Substitutions in a minibinder against glycine cleavage system H protein

The target, glycine cleavage system H protein from Carnobacteriaceae: MTEKKRYYTEEHEWVEIIEGNTARVGITEHAQEQLGDIVFVDYTSDLQEVAVGDDIVTVESVKSVSDVYAPVSGTVTKQNEQLADAPETVNVSAMDQGWMIEMEISDPSELKHLMDEEAYQAFLAEEEA

The starting binder, 90 residues long: SLYEIQKEKLENIGRIFGAMNRILKRYEKDPKSVTPAYIDRLRHLIRSLLGEFFSEKDMEEIDKYIDNLLKSKDFKEALEKLAEYIWERR

In silico complex, binder last:
């Protein structure tokens, strides 16, 4: 069986490799907990090509508004249109049904700068201490 | 302090105006995508951010402006009137 590989940013975004260079991007369970009730998930551009750090989504919650940044460079192939009608999907299923974009990664070497699961959990423990 | 309370109110109004601008842009691209459920989420945001700063009477009037958004012949004008009311009552 092939395990899906996830990478994480310090801004609490995740990248999950589905097959080859095809990946999904979203925010972590921790991020949705900090945001609270999400009321809008708005895609900030007509996404095609993105570079690391580009704004891809604005998330509005009752507590705050946050930008989601492209964790890797590539071509956006899908936006999760379910989130327009059901933004709470991010609250209840951040790491699965709450994915925000699907993309083709143009430079897989950029993944080496991201955290794996163990590193992200350590990062969270230190941030909360 | 009164300064910190006023600052929070103005920041919350700014967030609401930002959300309204994004909703207007969504409407201009596809009016059908701004559904009653979508407008109910705007109502929820407004109540969450302004409920402790505005009187019950002001919030009742705001609800009336919100109720009119999808009934209006001119969505942009209706949204601008809601924003104007919020600003005038700040």
């Amino acid at each position: 069986m092939t395990e899906k590989k996830r990478y994480y940013t310090e801004e609490h975004e995740w990248v999950e490799i589905i097959e080859g260079n095809t990946a999904r991007v979203g925010i972590t369970e921790h991020a949705q907990e900090q945001l609270g009730d999400i009321v809008f998930v708005d895609y900030t551009s007509d996404l095609q090509e993105v570079a690391v750090g580009d704004d891809i989504v604005t998330v509005e919650s009752v507590k705050s508004v946050s930008d989601v940044y492209a964790p890797v460079s590539g071509t956006v192939t899908k936006q999760n249109e379910q989130l327009a009608d059901a933004p709470e999907t991010v609250n209840v299923s951040a790491m699965d049904q709450g994915w925000m974009i699907e993309m083709e990664i143009s430079d897989p070497s950029e993944l080496k700068h991201l955290m794996d699961e163990e590193a992200y959990q350590a990062f969270l423990a230190e941030e909360e201490a | 302090s009164l300064y910190e309370i006023q600052k929070e109110k103005l920041e919350n109004i700014g967030r609401i105006f930002g959300a309204m601008n994004r909703i207007l842009k969504r409407y201009e691209k596809d009016p059908k995508s701004v559904t009653p459920a979508y407008i109910d989420r705007l109502r929820h945001l407004i109540r969450s951010l302004l409920g402790e700063f505005f009187s019950e009477k002001d919030m009742e009037e705001i609800d009336k402006y919100i109720d009119n958004l999808l009934k209006s012949k001119d969505f942009k004008e209706a949204l601008e009137k809601l924003a104007e009311y919020i600003w005038e009552r700040r």

The site centers on target strands carrying the hydrophobic V39 and F40 and the acidic D42 and E60. Around them lie the target's V62 loop and a helical stretch containing A84, D85 and P87. The binder meets this surface with helix 1 (R15, R22, I23) and helix 2 (Y38, R41, H44, L45, S48). Below, residues belong to the binder unless marked as the target's. None of these binders has been made or tested; all structures and binding effects are predictions.

The first mutant is K29R, at a helix 1 lysine that just grazes target D46. Predicted binding is about the same, and the starting design remains the running best. The arginine forms a hydrogen bond with target S45, a loop contact that seems to add little.

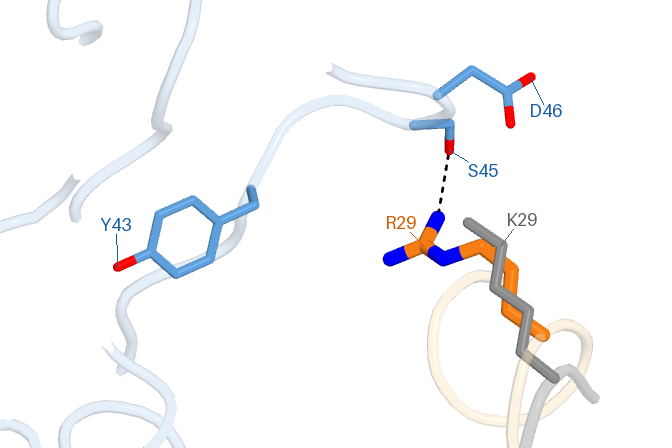
K29R near target S45 and D46, with the old side chain in gray, the new one in orange and target residues in blue. Throughout, dashed lines are the polar contacts of just the one model drawn; the text goes by what most predictions agree on, which may be fewer bonds.

A19Y replaces a helix 1 alanine in faint contact with target F40 and E60. It is predicted to diminish binding sharply and is dropped. The mutant cannot be placed reliably on the target, perhaps because a tyrosine ring is too large for the space between helix and strands.

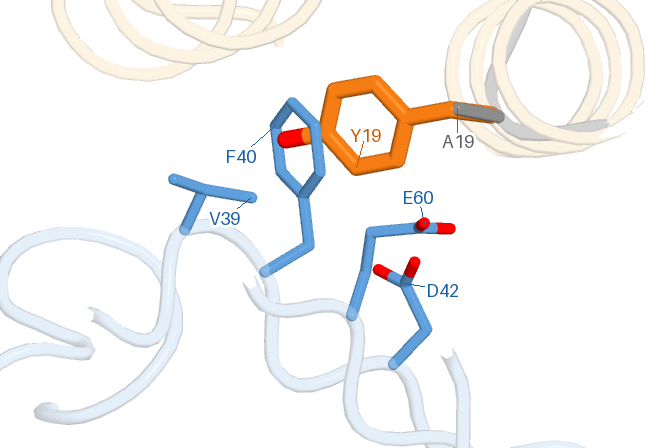
A19Y laid onto the earlier design's pose, beside target F40 and E60.

R41K/H44F changes helix 2. R41 hydrogen-bonds to the backbone of target V39, A84 and D85 and lies against target V39, F40 and P87, while H44 rests on target V62. The pair makes no appreciable difference to predicted binding and is not kept. K41 preserves the packing but bonds only to the backbone of target D85, and F44 touches target V39 and V62. Nearby, L45 loses target V39 and S48 loses target V62, so gains and losses may cancel.

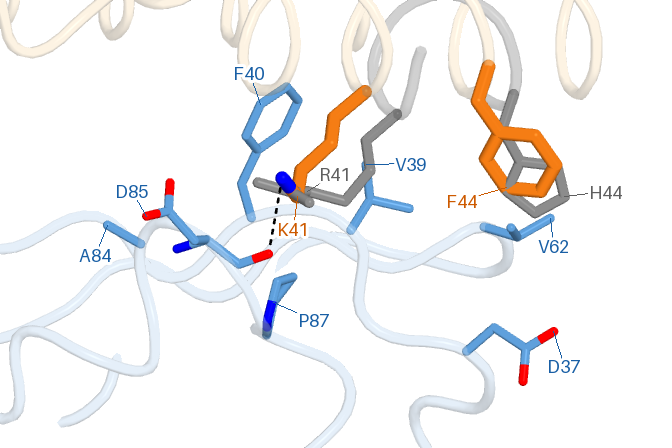
R41K/H44F among target V39, F40, V62, D85 and P87.

K29R/R41N revisits the lysine beside target D46 and the arginine bonded to the target backbone. This combination is expected to help, and it becomes the running best. R29 only brushes target S45, while N41 keeps the packing against target V39, F40 and P87. T35 and A37 now meet target D85, T35 with a hydrogen bond, although R22 stops packing against target D42. Since K29R alone is neutral, R41N probably supplies the gain, perhaps because a shorter side chain lets the start of helix 2 settle closer.

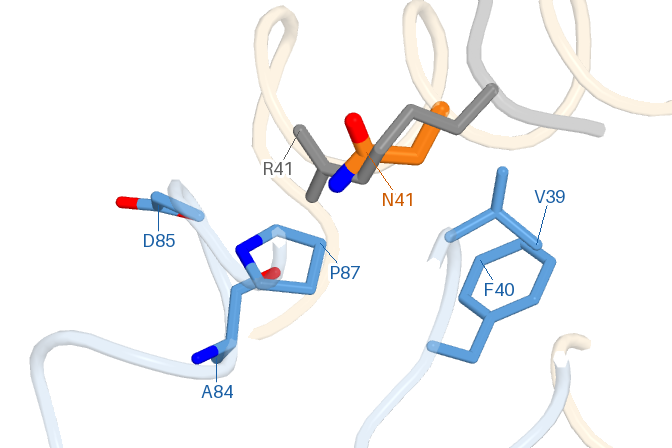
R41N with target V39, F40, A84, D85 and P87.

In A19F/I23K, the alanine near target F40 and E60 changes along with an isoleucine one turn away that leans on target F40. The mutant is expected to hurt badly, so the running best stands. No dependable complex emerges. Crowding at position 19 would agree with A19Y, but a charge against the ring of target F40 could also be responsible.

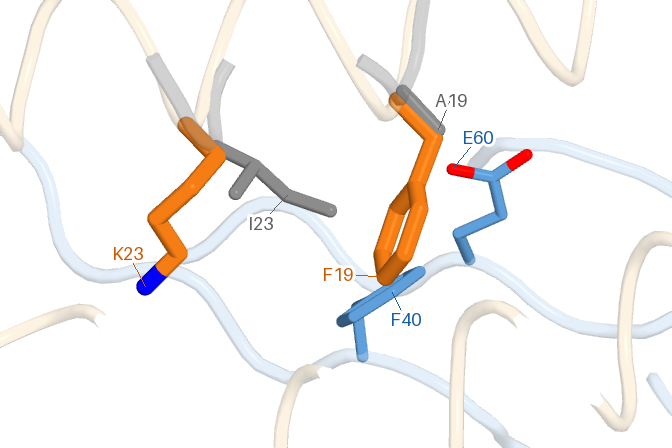
A19F/I23K overlaid on the earlier design's pose, with target F40 and E60.

N41E puts glutamate in place of the asparagine that sits against target V39, F40 and P87. A large loss of binding is predicted, and N41 stays. There is no trustworthy pose to inspect. Arginine, lysine and asparagine can all donate hydrogen bonds to backbone oxygens, whereas glutamate would face those oxygens with a negative charge, which may explain the difference.

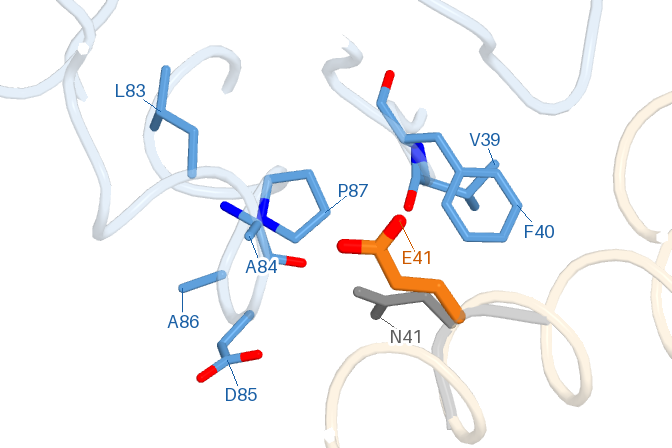
N41E superimposed on the earlier design's pose, near target V39, F40, A84 and D85.

Next, A19T exchanges the alanine that skims target F40 and E60 for threonine. It is predicted to boost binding and is carried forward. T19 packs against both residues and hydrogen-bonds to target E60, and R26 gains a salt bridge with target D42. Threonine appears to fill a gap too small for an aromatic ring, offering a methyl group for packing and a hydroxyl for the carboxylate.

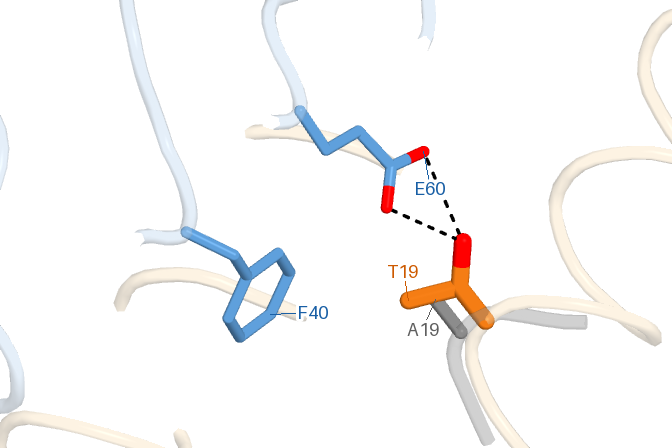
A19T beside target F40 and E60.

R26D/Y38F alters the helix 1 arginine paired with target D42, plus a helix 2 tyrosine that hydrogen-bonds to that same aspartate and contacts target F40 and A84. Together they are expected to hurt severely, and neither is retained. D26 puts a negative charge close to target D42, and F38 keeps only target F40. N41 loses the hydrogen bonds it makes in the running best to the backbone of target V39 and A84, though H44 gains contacts with target D37 and V62. Repulsion and the missing hydroxyl are both plausible causes.

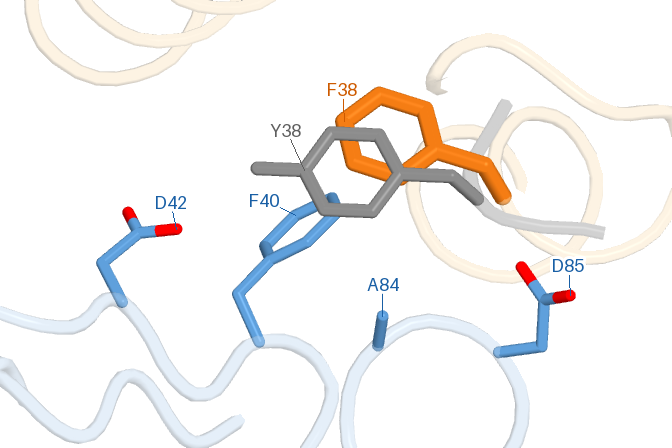
Y38F with target F40, D42, A84 and D85.

R26K/H44K places lysines at the arginine bridging to target D42 and at the histidine, which now lies against target V39. The prediction is a boost in binding, making this the running best. Both lysines make only glancing contact, K26 with target D42 and A84 and K44 with target V39, which does not explain the gain. It may come from new packing elsewhere: R22 against target T58, R29 against target S45 and Y38 against target D42. The salt bridge at position 26 appears dispensable.

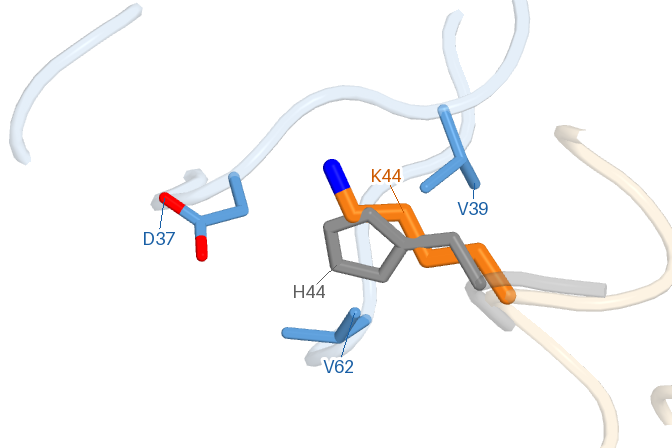
H44K near target D37, V39 and V62.

S48P replaces a helix 2 serine resting on target V62. Proline is expected to help here and joins the running best. It keeps the contact with target V62, while L45 gains target F40 and R15 gives up a hydrogen bond to the backbone of target K63. Although proline often disrupts helices, its nonpolar ring may suit the valine better than a serine hydroxyl does.

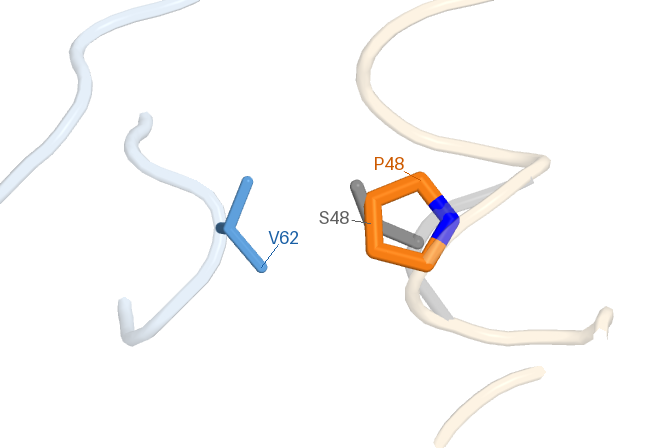
S48P next to target V62.

R15E/K44E reverses two charges. R15 forms a salt bridge with target E60, lies along target E60 and S64, and bonds to the backbone of target S61 and V62; K44 is only loosely in touch with target V39, V62 and E88. The mutant is predicted to diminish binding greatly and is discarded. Its placement on the target is uncertain. Losing the R15 network is a likely cause, but either glutamate could be repelled by this acidic surface.

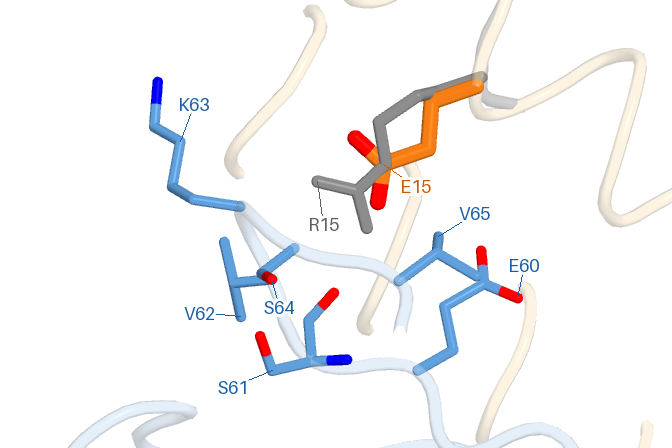
R15E beside target E60, S61, V62 and S64.

L45Y changes the helix 2 leucine seated on target V39, F40 and E60. Predicted binding falls steeply, so leucine stays. The tyrosine keeps those neighbors, reaches target V62 and hydrogen-bonds to target E60. However, R15 loses its salt bridge and its packing against target E60 and S64. The larger ring seems to win its contacts at the expense of more valuable ones.

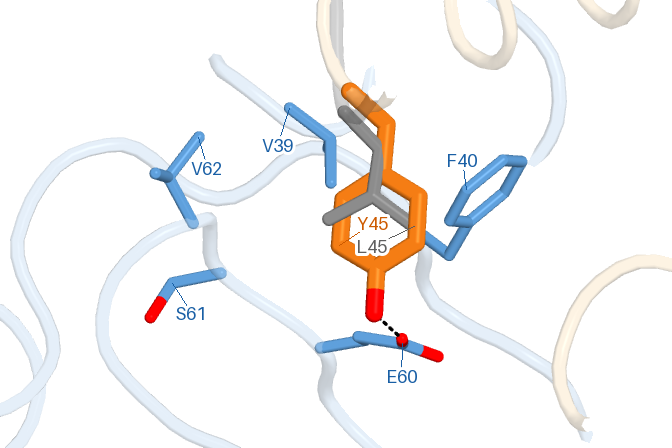
L45Y among target V39, F40, E60 and V62.

One turn along, L49F enlarges a leucine that scarcely reaches target V62. It is expected to hurt considerably and is left out. F49 packs against the valine and K44 against target V39, but P48 loses its contact with target V62 and R15 its bond to that residue's backbone. The ring may be pushing established partners away from the loop.

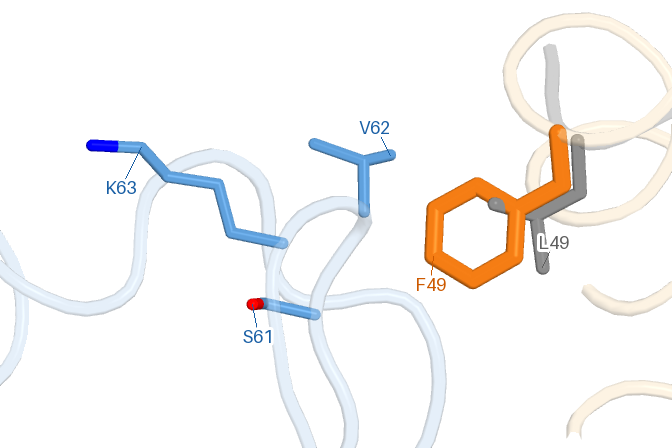
L49F near target S61, V62 and K63.

L42A/L49Y trims a helix 2 leucine lying against target F40 and puts tyrosine at the leucine bordering target V62. The pair is predicted to diminish binding markedly, leaving the running best unchanged. No convincing bound arrangement is found. A cavity beside target F40, a bulky ring at the loop, or both could account for this.

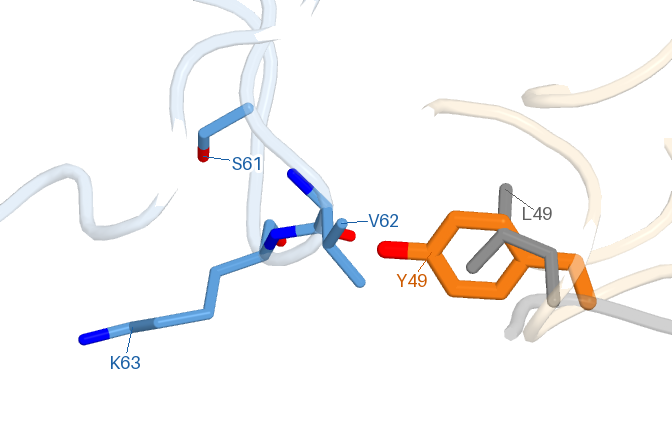
L49Y laid onto the earlier design's pose, by target S61, V62 and K63.

N41I/L49F changes the same leucine at the edge of target V62, together with the asparagine that bonds to the backbone of target V39 and A84 and contacts target V39, F40 and P87. A heavy cost to binding is expected, and the mutant is set aside. Its pose is too uncertain to read. An isoleucine side chain cannot make those hydrogen bonds, but L49F is already damaging alone, so the effect of N41I is unclear.

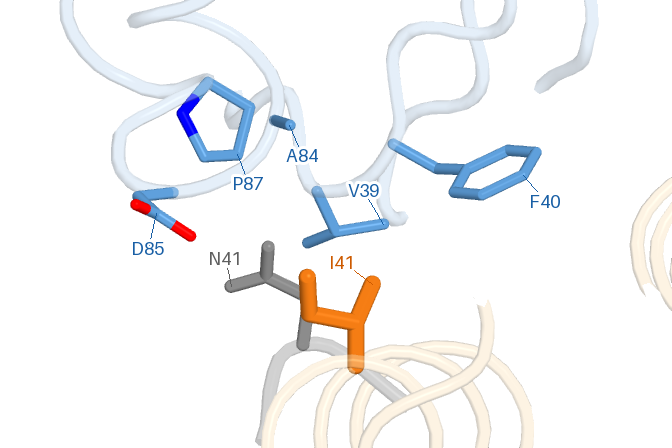
N41I with target V39, F40, A84 and P87.

R29D reverses the charge of the arginine lying against target S45. Binding is predicted to stay essentially level, and R29 is kept. The aspartate hydrogen-bonds to the same serine. With lysine, arginine and aspartate faring alike, charge seems unimportant here.

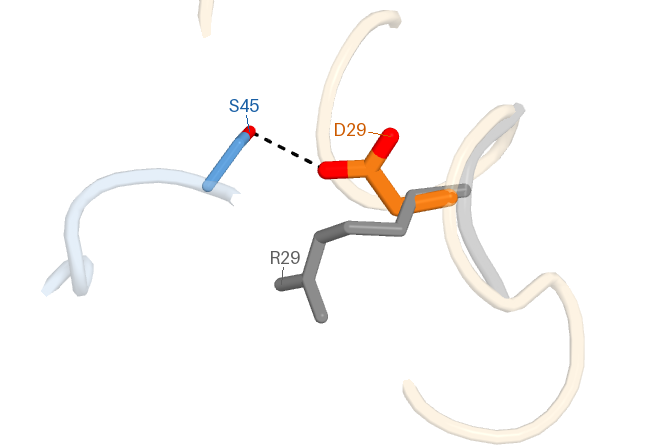
R29D beside target S45.

The best design overall carries A19T/R26K/K29R/R41N/H44K/S48P. It is predicted to bind far better than the starting design, and its interface is modelled with confidence.

Its sequence: SLYEIQKEKLENIGRIFGTMNRILKKYERDPKSVTPAYIDNLRKLIRPLLGEFFSEKDMEEIDKYIDNLLKSKDFKEALEKLAEYIWERR

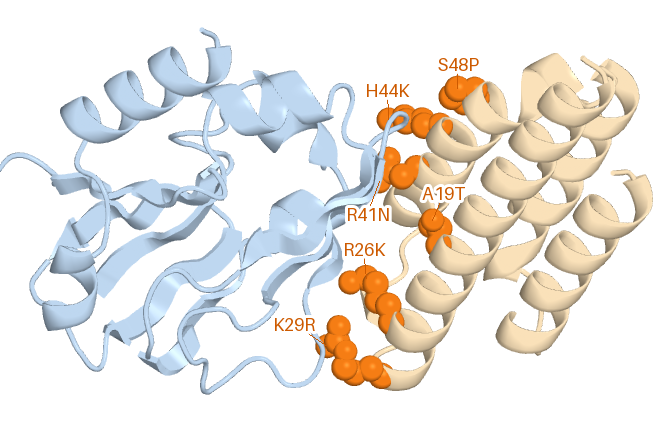
The whole final complex, with the target in pale blue, the binder in pale orange and side chains that differ from the start as orange spheres.

The predictions favor a binder that covers target V39 and F40 with closely fitted hydrophobic groups, supplied by I23, Y38, L42 and L45, and gives the neighboring acids complementary partners. R15 pairs with target E60 and holds the adjacent backbone, R22 bridges target D42 and E60, and the Y38 hydroxyl bonds to target D42. Several of these roles rest on modelled contacts or paired substitutions, so their individual weights are uncertain.

Compact polar side chains are favored at positions 19 and 41: threonine beside target F40 and E60, and asparagine against the backbone of target V39 and A84, with T35 and A37 meeting target D85 close by. Proline at 48 suits target V62. Lysines at 26 and 44 are favored as a pair, and position 29 accepts either charge.

The predictions argue against aromatic rings at 19, 45 and 49, even where they add contacts. They also disfavor glutamate at 41 and, on the evidence of double mutants only, acidic residues at 15, 26 and 44.